Biochemist: The target is the SCP2 domain-containing protein from Halobacillus yeomjeoni.

Target sequence: MVDFVYDWVTQVNDRNDLLPIWRERNLDLVLQTEHQSVNVAIDHSGVSLRPSQKDEAIFLKAPEDIIEELLRGEKKLTSISSNNCHIEGAYNHILFVESLLFLSSK

Starting minibinder: NLPRFRYRSDGSFRDYAREFLDEGEFEEFSRKYDSLMDLLEEAEDNGASALEIMLLYLRLIKLMDEIERRVERKKRRQ

Computed backbone of the complex, before any changes:
């Protein structure tokens, strides 16, 4: 899991058109499977893999194949069945994370 | 610490907003939300650029930011 999340982070940081918009938010995204957890930090320095230090976080728990599908922008976060994906966080942050996931490869 | 409210796009946020907003506020929110969702779907269907779609997401996100702030103020008065 960590390897394709790292590749995605690199891709997001190369989006010169969108990254200035995304880095205006200060947010953590925690990607979880049954076996692994990866913390993604979004702030003015860009997107990075680091331990969560923020109270404001979006938690996304899903099978690895669903997380990979989301990172590839193949489906929207809000379109995934709640049976296959557990999301926790404020809805405005969920929409922000959806834009990050959906548009990074577009 | 108590976990934050868990929201989904399936209408649970709309139910949450209805609980705290007065009727006029809720109707205004619903109109704006539905309009932005329609614009987003149309932009995607017409092959709009990633930036164009992101700008619509920003309008949606700002609307959600405002509703969350309004709900929070009403909770503090309880």
């Amino acid at each position: 899991m960590v390897d394709f999340v790292y590749d995605w982070v690199t891709q997001v940081n190369d989006r010169n058109d969108l990254l200035p918009i995304w880095r205006e938010r200060n947010l953590d995204l925690v990607l979880q499977t049954e076996h692994q957890s990866v913390n993604v930090a979004i702030d003015h320095s860009g997107v990075s893999l680091r331990p969560s230090q923020k109270d404001e976080a979006i938690f996304l728990k899903a099978p690895e194949d669903i997380i990979e599908e989301l990172l590839r922008g193949e489906k929207k976060l809000t379109s995934i069945s709640s049976n296959n994906c557990h999301i926790e966080g404020a809805y405005n942050h969920i929409l922000f994370v959806e834009s990050l996931l959906f548009l990074s490869s577009k | 610490n108590l976990p934050r409210f868990r929201y989904r796009s399936d209408g649970s946020f709309r139910d949450y907003a209805r609980e705290f907003l007065d009727e006029g506020e809720f109707e205004e929110f619903s109109r704006k939300y539905d309009s932005l969702m329609d614009l987003l779907e149309e932009a995607e269907d017409n092959g709009a650029s990633a930036l164009e779609i992101m700008l619509l997401y920003l309008r949606l996100i700002k609307l959600m930011d405002e509703i969350e702030r309004r709900v929070e103020r009403k909770k503090r008065r309880q």

All structures and outcomes here are computed predictions, not measurements.

Is complex formation with the target favoured or disfavoured by A50I, M64Y and D65Q?

Structural biologist: Strongly disfavoured, by prediction, so the starting design remains the parent. All three sit in binder helix 3. Neutral Q65 loses the aspartate's salt bridge to target R25 and hydrogen bond to N92, while Y64 keeps the methionine's partners. The bulkier I50 presses against target K106, and binder L51 and M54 lose target L18 and W22, respectively. No single mutation can be blamed.

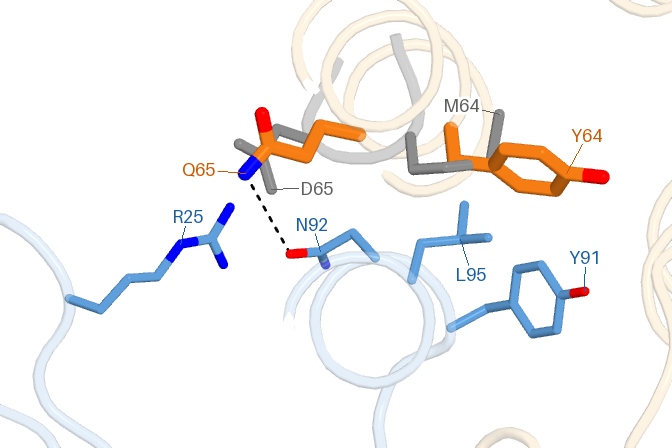
M64Y and D65Q beside target R25, Y91, N92 and L95, with old side chains gray, new ones orange and target residues blue. Each close-up shows one of several predicted models, with close polar atoms joined by dashes; a bond that most other predictions lack is treated as absent in the text.

Biochemist: Are S9P, F13L and A50V expected to increase affinity?

Structural biologist: No, a decrease is expected. In the binder, loop residue P9 gains target T78 and Y91, but L13 in helix 1 only grazes the Y91 ring that phenylalanine rested against. V50 meets target K106, as isoleucine did, and neighbouring helix 3 contacts with target L18, W22 and S99 disappear.

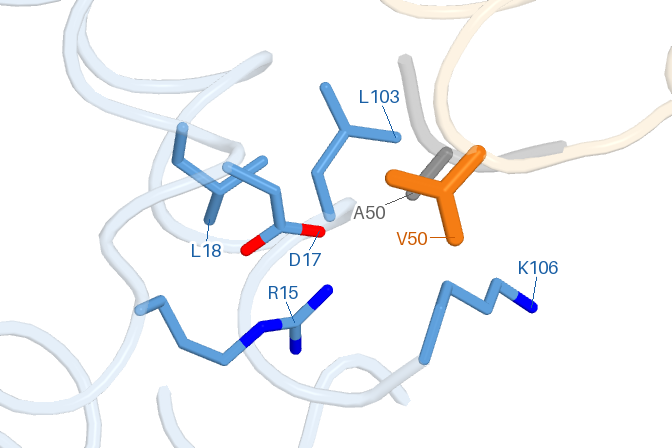
A50V near target R15, L18, L103 and K106.

Biochemist: What is your best estimate for F5L, Y7E and Y33H: do they strengthen, weaken or preserve binding?

Structural biologist: They strengthen it, by this estimate, and this becomes the parent. Binder Y57 gains target L103. Yet loop position 5 loses its faint contacts, position 7 stops packing against target Y91, and position 33 in helix 2 loses its hydrogen bond to that tyrosine. The contacts don't readily explain the gain.

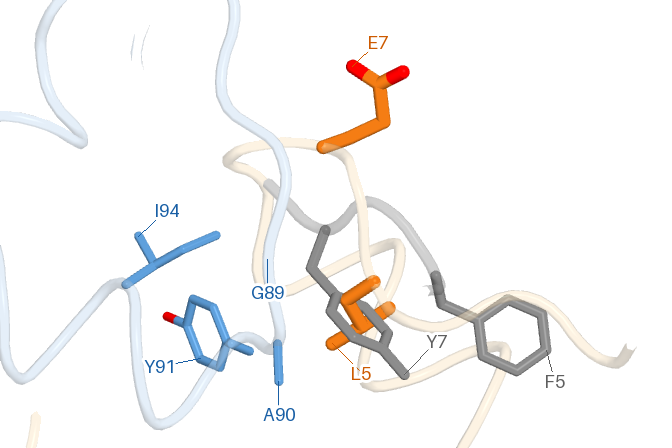
F5L and Y7E near target G89, A90, Y91 and I94.

Biochemist: Does binding rise after M37F, E44D and M54Q?

Structural biologist: No, it is predicted to fall, and the pose shifts. Binder M54 lies among target L18, I21, W22, S99 and L103. Glutamine keeps only I21 and L103 of these and hydrogen-bonds to the target's D17 backbone. A polar amide probably suits this greasy patch poorly, though helix 2 changes too: F37 reaches target L95, and D44 adds a salt bridge to target K106.

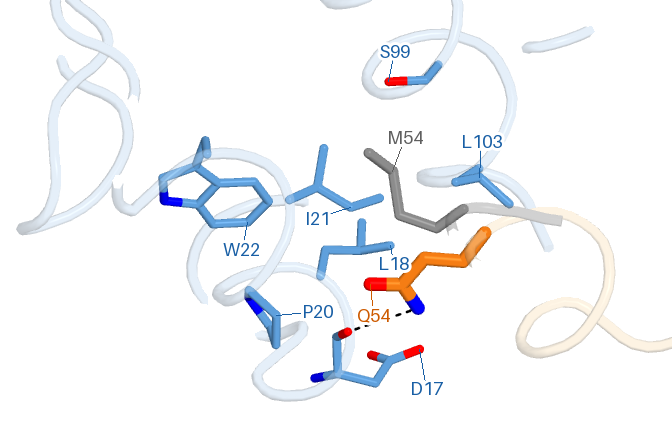
M54Q among target D17, L18, I21, W22, S99 and L103.

Biochemist: Does M64A undermine what the parent already does well?

Structural biologist: No, it keeps pace in the prediction, and a tie leaves the parent unchanged. Alanine retains target N92 but loses Y91, and binder L60 loses target L95. A long side chain seems dispensable here.

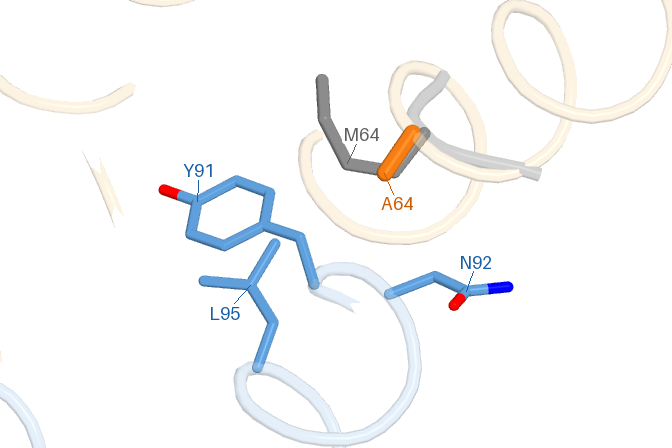
M64A beside target Y91, N92 and L95.

Biochemist: Do P3I, M37F and A50V favour or disfavour complex formation?

Structural biologist: They disfavour it, in the model. Binder position 3 stays off the target, and F37 again reaches target L95. V50 touches target K106, as alanine does in this parent, but helix 3 again loses contacts with target L18, W22 and S99. Extra bulk at 50 may unseat its neighbours.

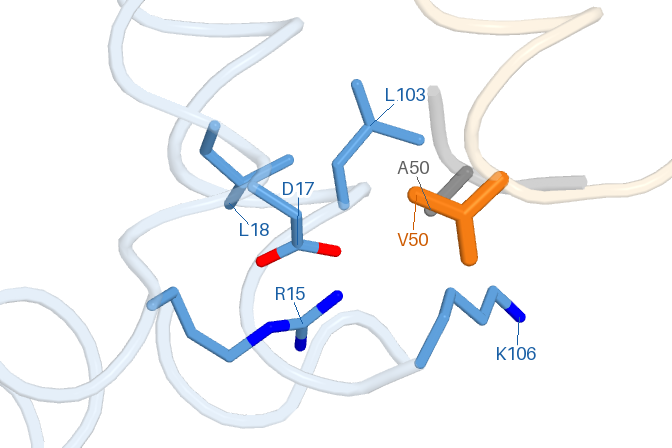
A50V with target R15, L18, L103 and K106.

Biochemist: Should we expect higher affinity from P3I, M54Q and V71I?

Structural biologist: No, lower affinity is expected. Binder I3 picks up target F59, while position 71 remains out of contact. Q54 again trades much of methionine's packing for a hydrogen bond to the target's D17 backbone. Seeing this with different companions suggests that the trade is a poor one.

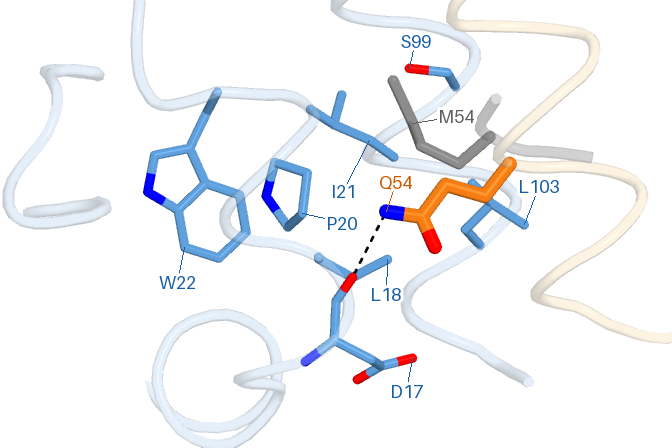
M54Q with target D17, L18, I21, W22, S99 and L103.

Biochemist: Would you estimate that E7Q, R8I and E68D strengthen, weaken or preserve binding?

Structural biologist: They preserve it, by this estimate. Isoleucine cannot supply arginine's hydrogen bond to the target's I80 backbone, and binder positions 7 and 68 give up marginal contacts. Binder H33 gains a hydrogen bond to target Y91, so the losses may be minor or offset.

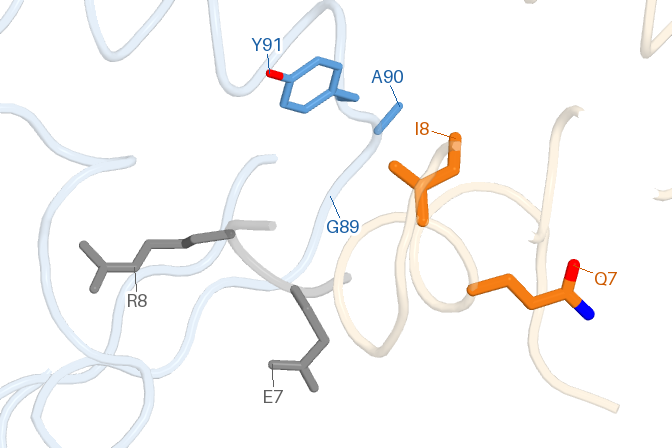
R8I and E7Q near target G89, A90 and Y91, with the old binder laid onto the new pose.

Biochemist: Tell me whether binding rises after R8N, S12D and A50V.

Structural biologist: No, predicted binding falls. Binder N8 loses the bond to target I80, and position 12 makes no lasting contact either way. With V50 comes the familiar pattern: binder L51 leaves target L18, and binder M54 exchanges target W22 and S99 for P20.

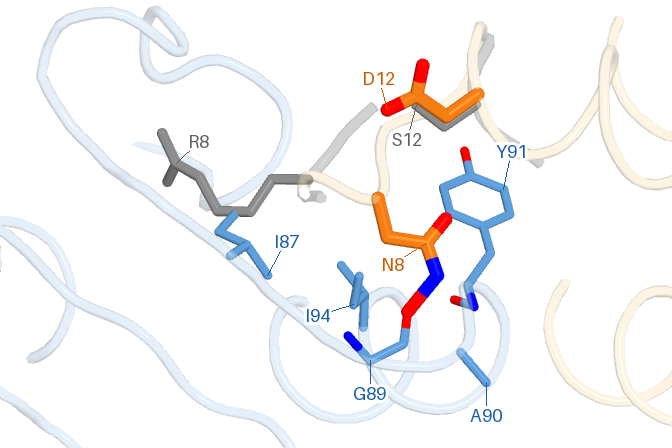
R8N and S12D near target I87, Y91 and I94, with the old binder superposed on the new pose.

Biochemist: Does F13L alone undermine what the parent does well?

Structural biologist: Yes, it undermines predicted binding. Phenylalanine rests against target Y91, whereas leucine makes no stable contact, and nothing changes elsewhere. Both are hydrophobic, so the ring's reach or flat face probably matters.

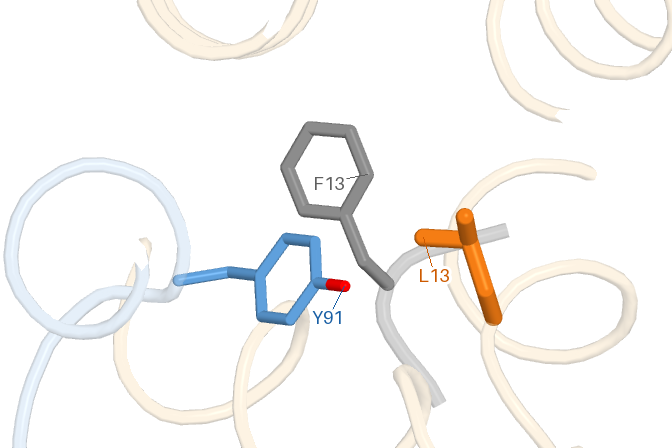
F13L beside target Y91.

Biochemist: Is complex formation favoured or disfavoured by R8N alone?

Structural biologist: Neither; modelled formation is essentially unaffected. The shorter asparagine loses the hydrogen bond to the target's I80 backbone and merely brushes E88. That bond appears to contribute little in this parent.

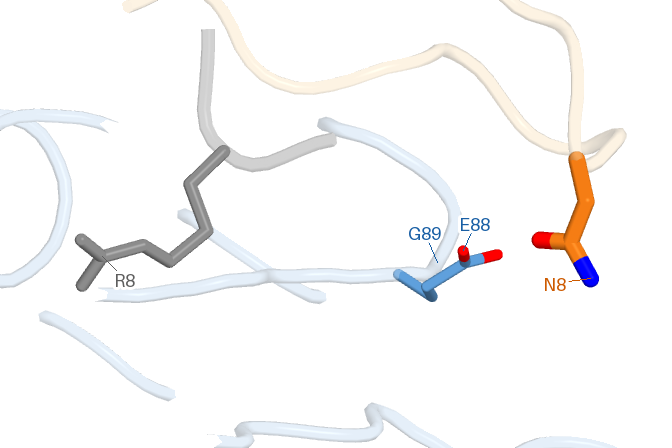
R8N near target E88 and G89, with the old binder overlaid on the new pose.

Biochemist: Are R8N, D10E and A50V expected to raise affinity?

Structural biologist: No, a decrease is expected, with a shifted pose. Binder E10 lies against target Y91 as aspartate did, and N8 makes no contact. Helix 3 again sheds contacts with target L18, W22 and S99. Since R8N alone is tolerated, A50V is the likeliest cause.

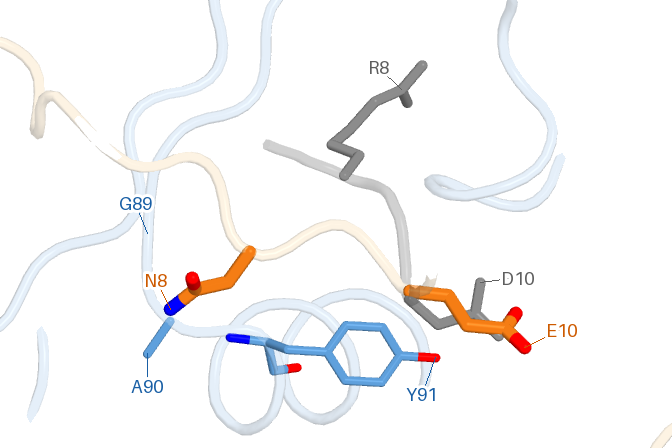
R8N and D10E near target G89, A90 and Y91, with the old binder laid onto the new pose.

Biochemist: What is your best estimate of binding with L5F, R8N and D45R?

Structural biologist: It is preserved, by this estimate. The restored binder F5 reaches target Y91, N8 lets go of target I80, and position 45 in helix 2 stays clear of the target with either charge. Together they bring no net benefit.

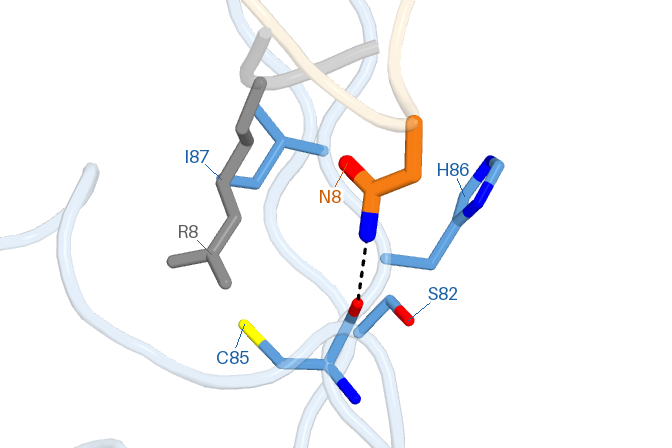
R8N near target S82, C85, H86 and I87, with the old binder superposed on the new pose.

Biochemist: Does binding rise after R8N, N46A and M64L?

Structural biologist: No, it stays flat in the prediction. Binder L64 keeps target Y91 and N92 and adds L95, so leucine seems a fair hydrophobic substitute. N8 again lacks the bond to target I80, and binder position 46 remains outside the interface.

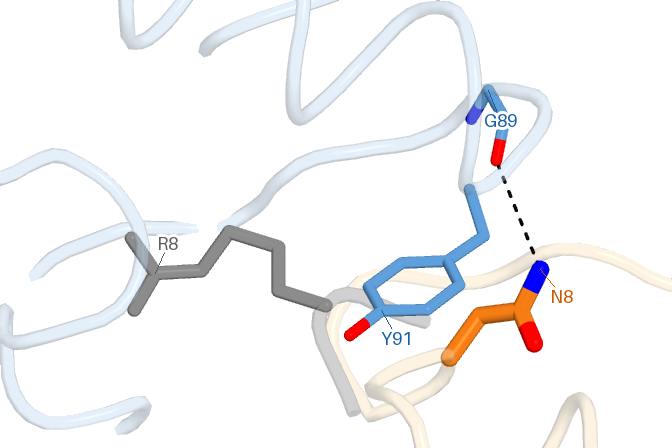
R8N near target G89 and Y91, with the old binder overlaid on the new pose.

Biochemist: Do L51Y, Y57D and L60I undermine the parent's strengths?

Structural biologist: Yes, severely, by prediction. Binder Y57 hydrogen-bonds to target E98 and lies against E98, S99 and L103. Aspartate reaches only S99, and its charge may be unwelcome near E98. Binder I60 also loses target L95, while Y51 keeps target L18 and adds I21. I suspect Y57D most, but these helix 3 mutations aren't separated.

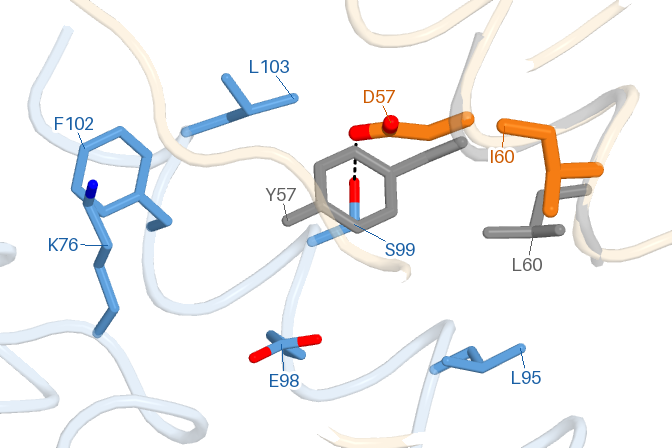
Y57D and L60I near target L95, E98, S99 and L103.

Biochemist: Is S12D alone expected to increase affinity?

Structural biologist: No, no change is expected. Neither residue engages the target, though binder D10 loses target Y91. With S12D and R8N each tolerated alone, their earlier setback alongside A50V points further toward the valine.

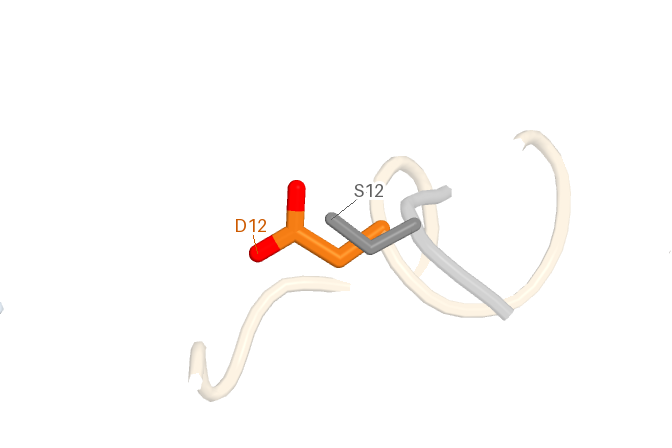
S12D, with no target residue close enough to be drawn.

Biochemist: Would you estimate that F29V strengthens, weakens or preserves binding?

Structural biologist: It strengthens it, by this estimate, and is carried into the new parent. Neither side chain at this helix 2 position holds a target contact. However, binder H33 now packs against and hydrogen-bonds to target Y91, and binder M64 gains target L95, while binder D10 leaves Y91. A smaller residue may let the helices settle differently. The H33 hydrogen bond alone is an unlikely explanation, since it also appears in steps that bring no gain.

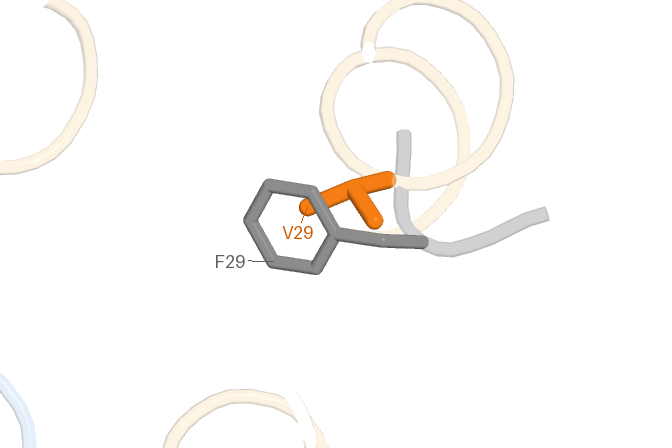
F29V, with no target residue near enough to show.

Biochemist: Does binding rise after R8N, S9P and A50V?

Structural biologist: No, computed binding falls and the pose shifts. In this parent, R8 hydrogen-bonds to the target backbone at L77, T78 and I80, all of which asparagine loses. Binder position 9 moves from target E88 to T78 and Y91. V50 meets target K106, and helix 3 again loses contacts with target L18, W22 and S99. Both regions could contribute.

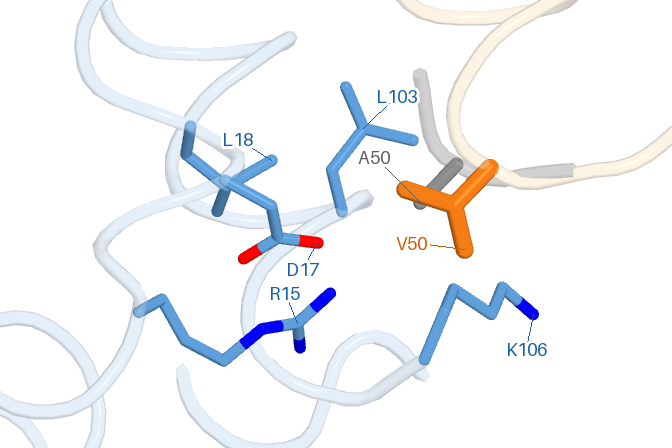
A50V beside target R15, L18, L103 and K106.

Biochemist: Does L58G undermine what the parent does well?

Structural biologist: Yes, the prediction is weaker binding. Leucine covers target I21, and glycine has no side chain to do so; it may also destabilise helix 3. A new contact between binder L5 and target E88 doesn't appear to compensate.

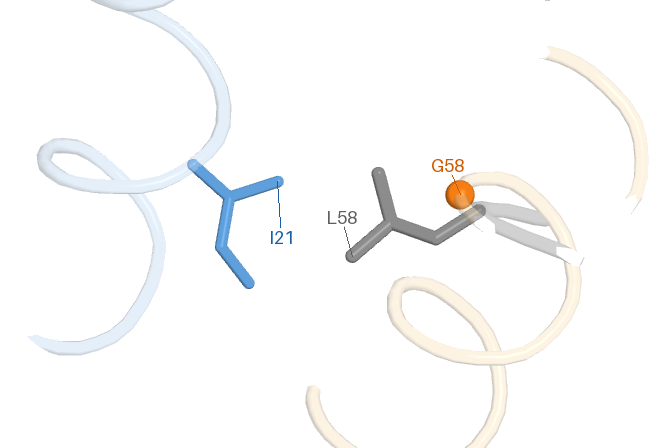
L58G beside target I21.

Biochemist: Which design comes out best overall?

Structural biologist: The one carrying F5L, Y7E, F29V and Y33H. It is predicted to bind better than the start, with a confidently modelled interface.

Final sequence: NLPRLRERSDGSFRDYAREFLDEGEFEEVSRKHDSLMDLLEEAEDNGASALEIMLLYLRLIKLMDEIERRVERKKRRQ

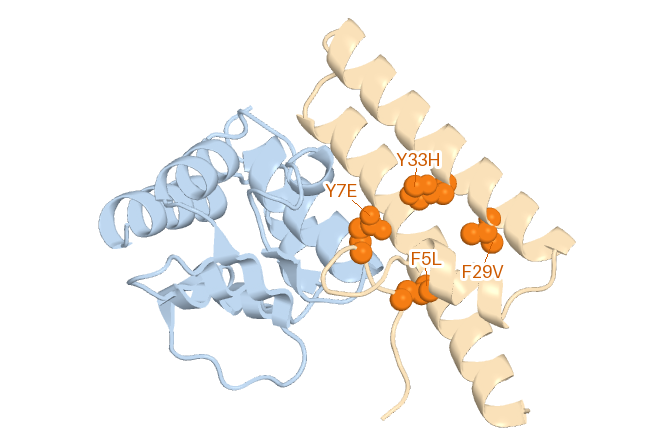
The final complex, with the target pale blue, the binder pale orange and side chains that differ from the start as orange spheres.

Biochemist: What does this target want from a binder?

Structural biologist: The predictions favour a largely hydrophobic face on binder helix 3: methionine at 54 for the target patch around L18, I21 and W22, leucine at 58 for target I21, and tyrosine at 57 to combine packing with a hydrogen bond to target E98. Binder L60 and I61 cover target L95, while acidic E44 and D65 pair with target K76 and R25, respectively, though their individual worth is untested.

Around target Y91, the predictions favour an aromatic ring at binder position 13 and, apparently indirectly, valine over phenylalanine at 29. Binder position 64 accepts alanine or leucine, and the loop tolerates several substitutions.

They favour keeping alanine at binder position 50, since every design with valine or isoleucine there fares worse. They also argue against leucine at 13, glycine at 58 and, from combined mutations only, glutamine at 54 or aspartate at 57.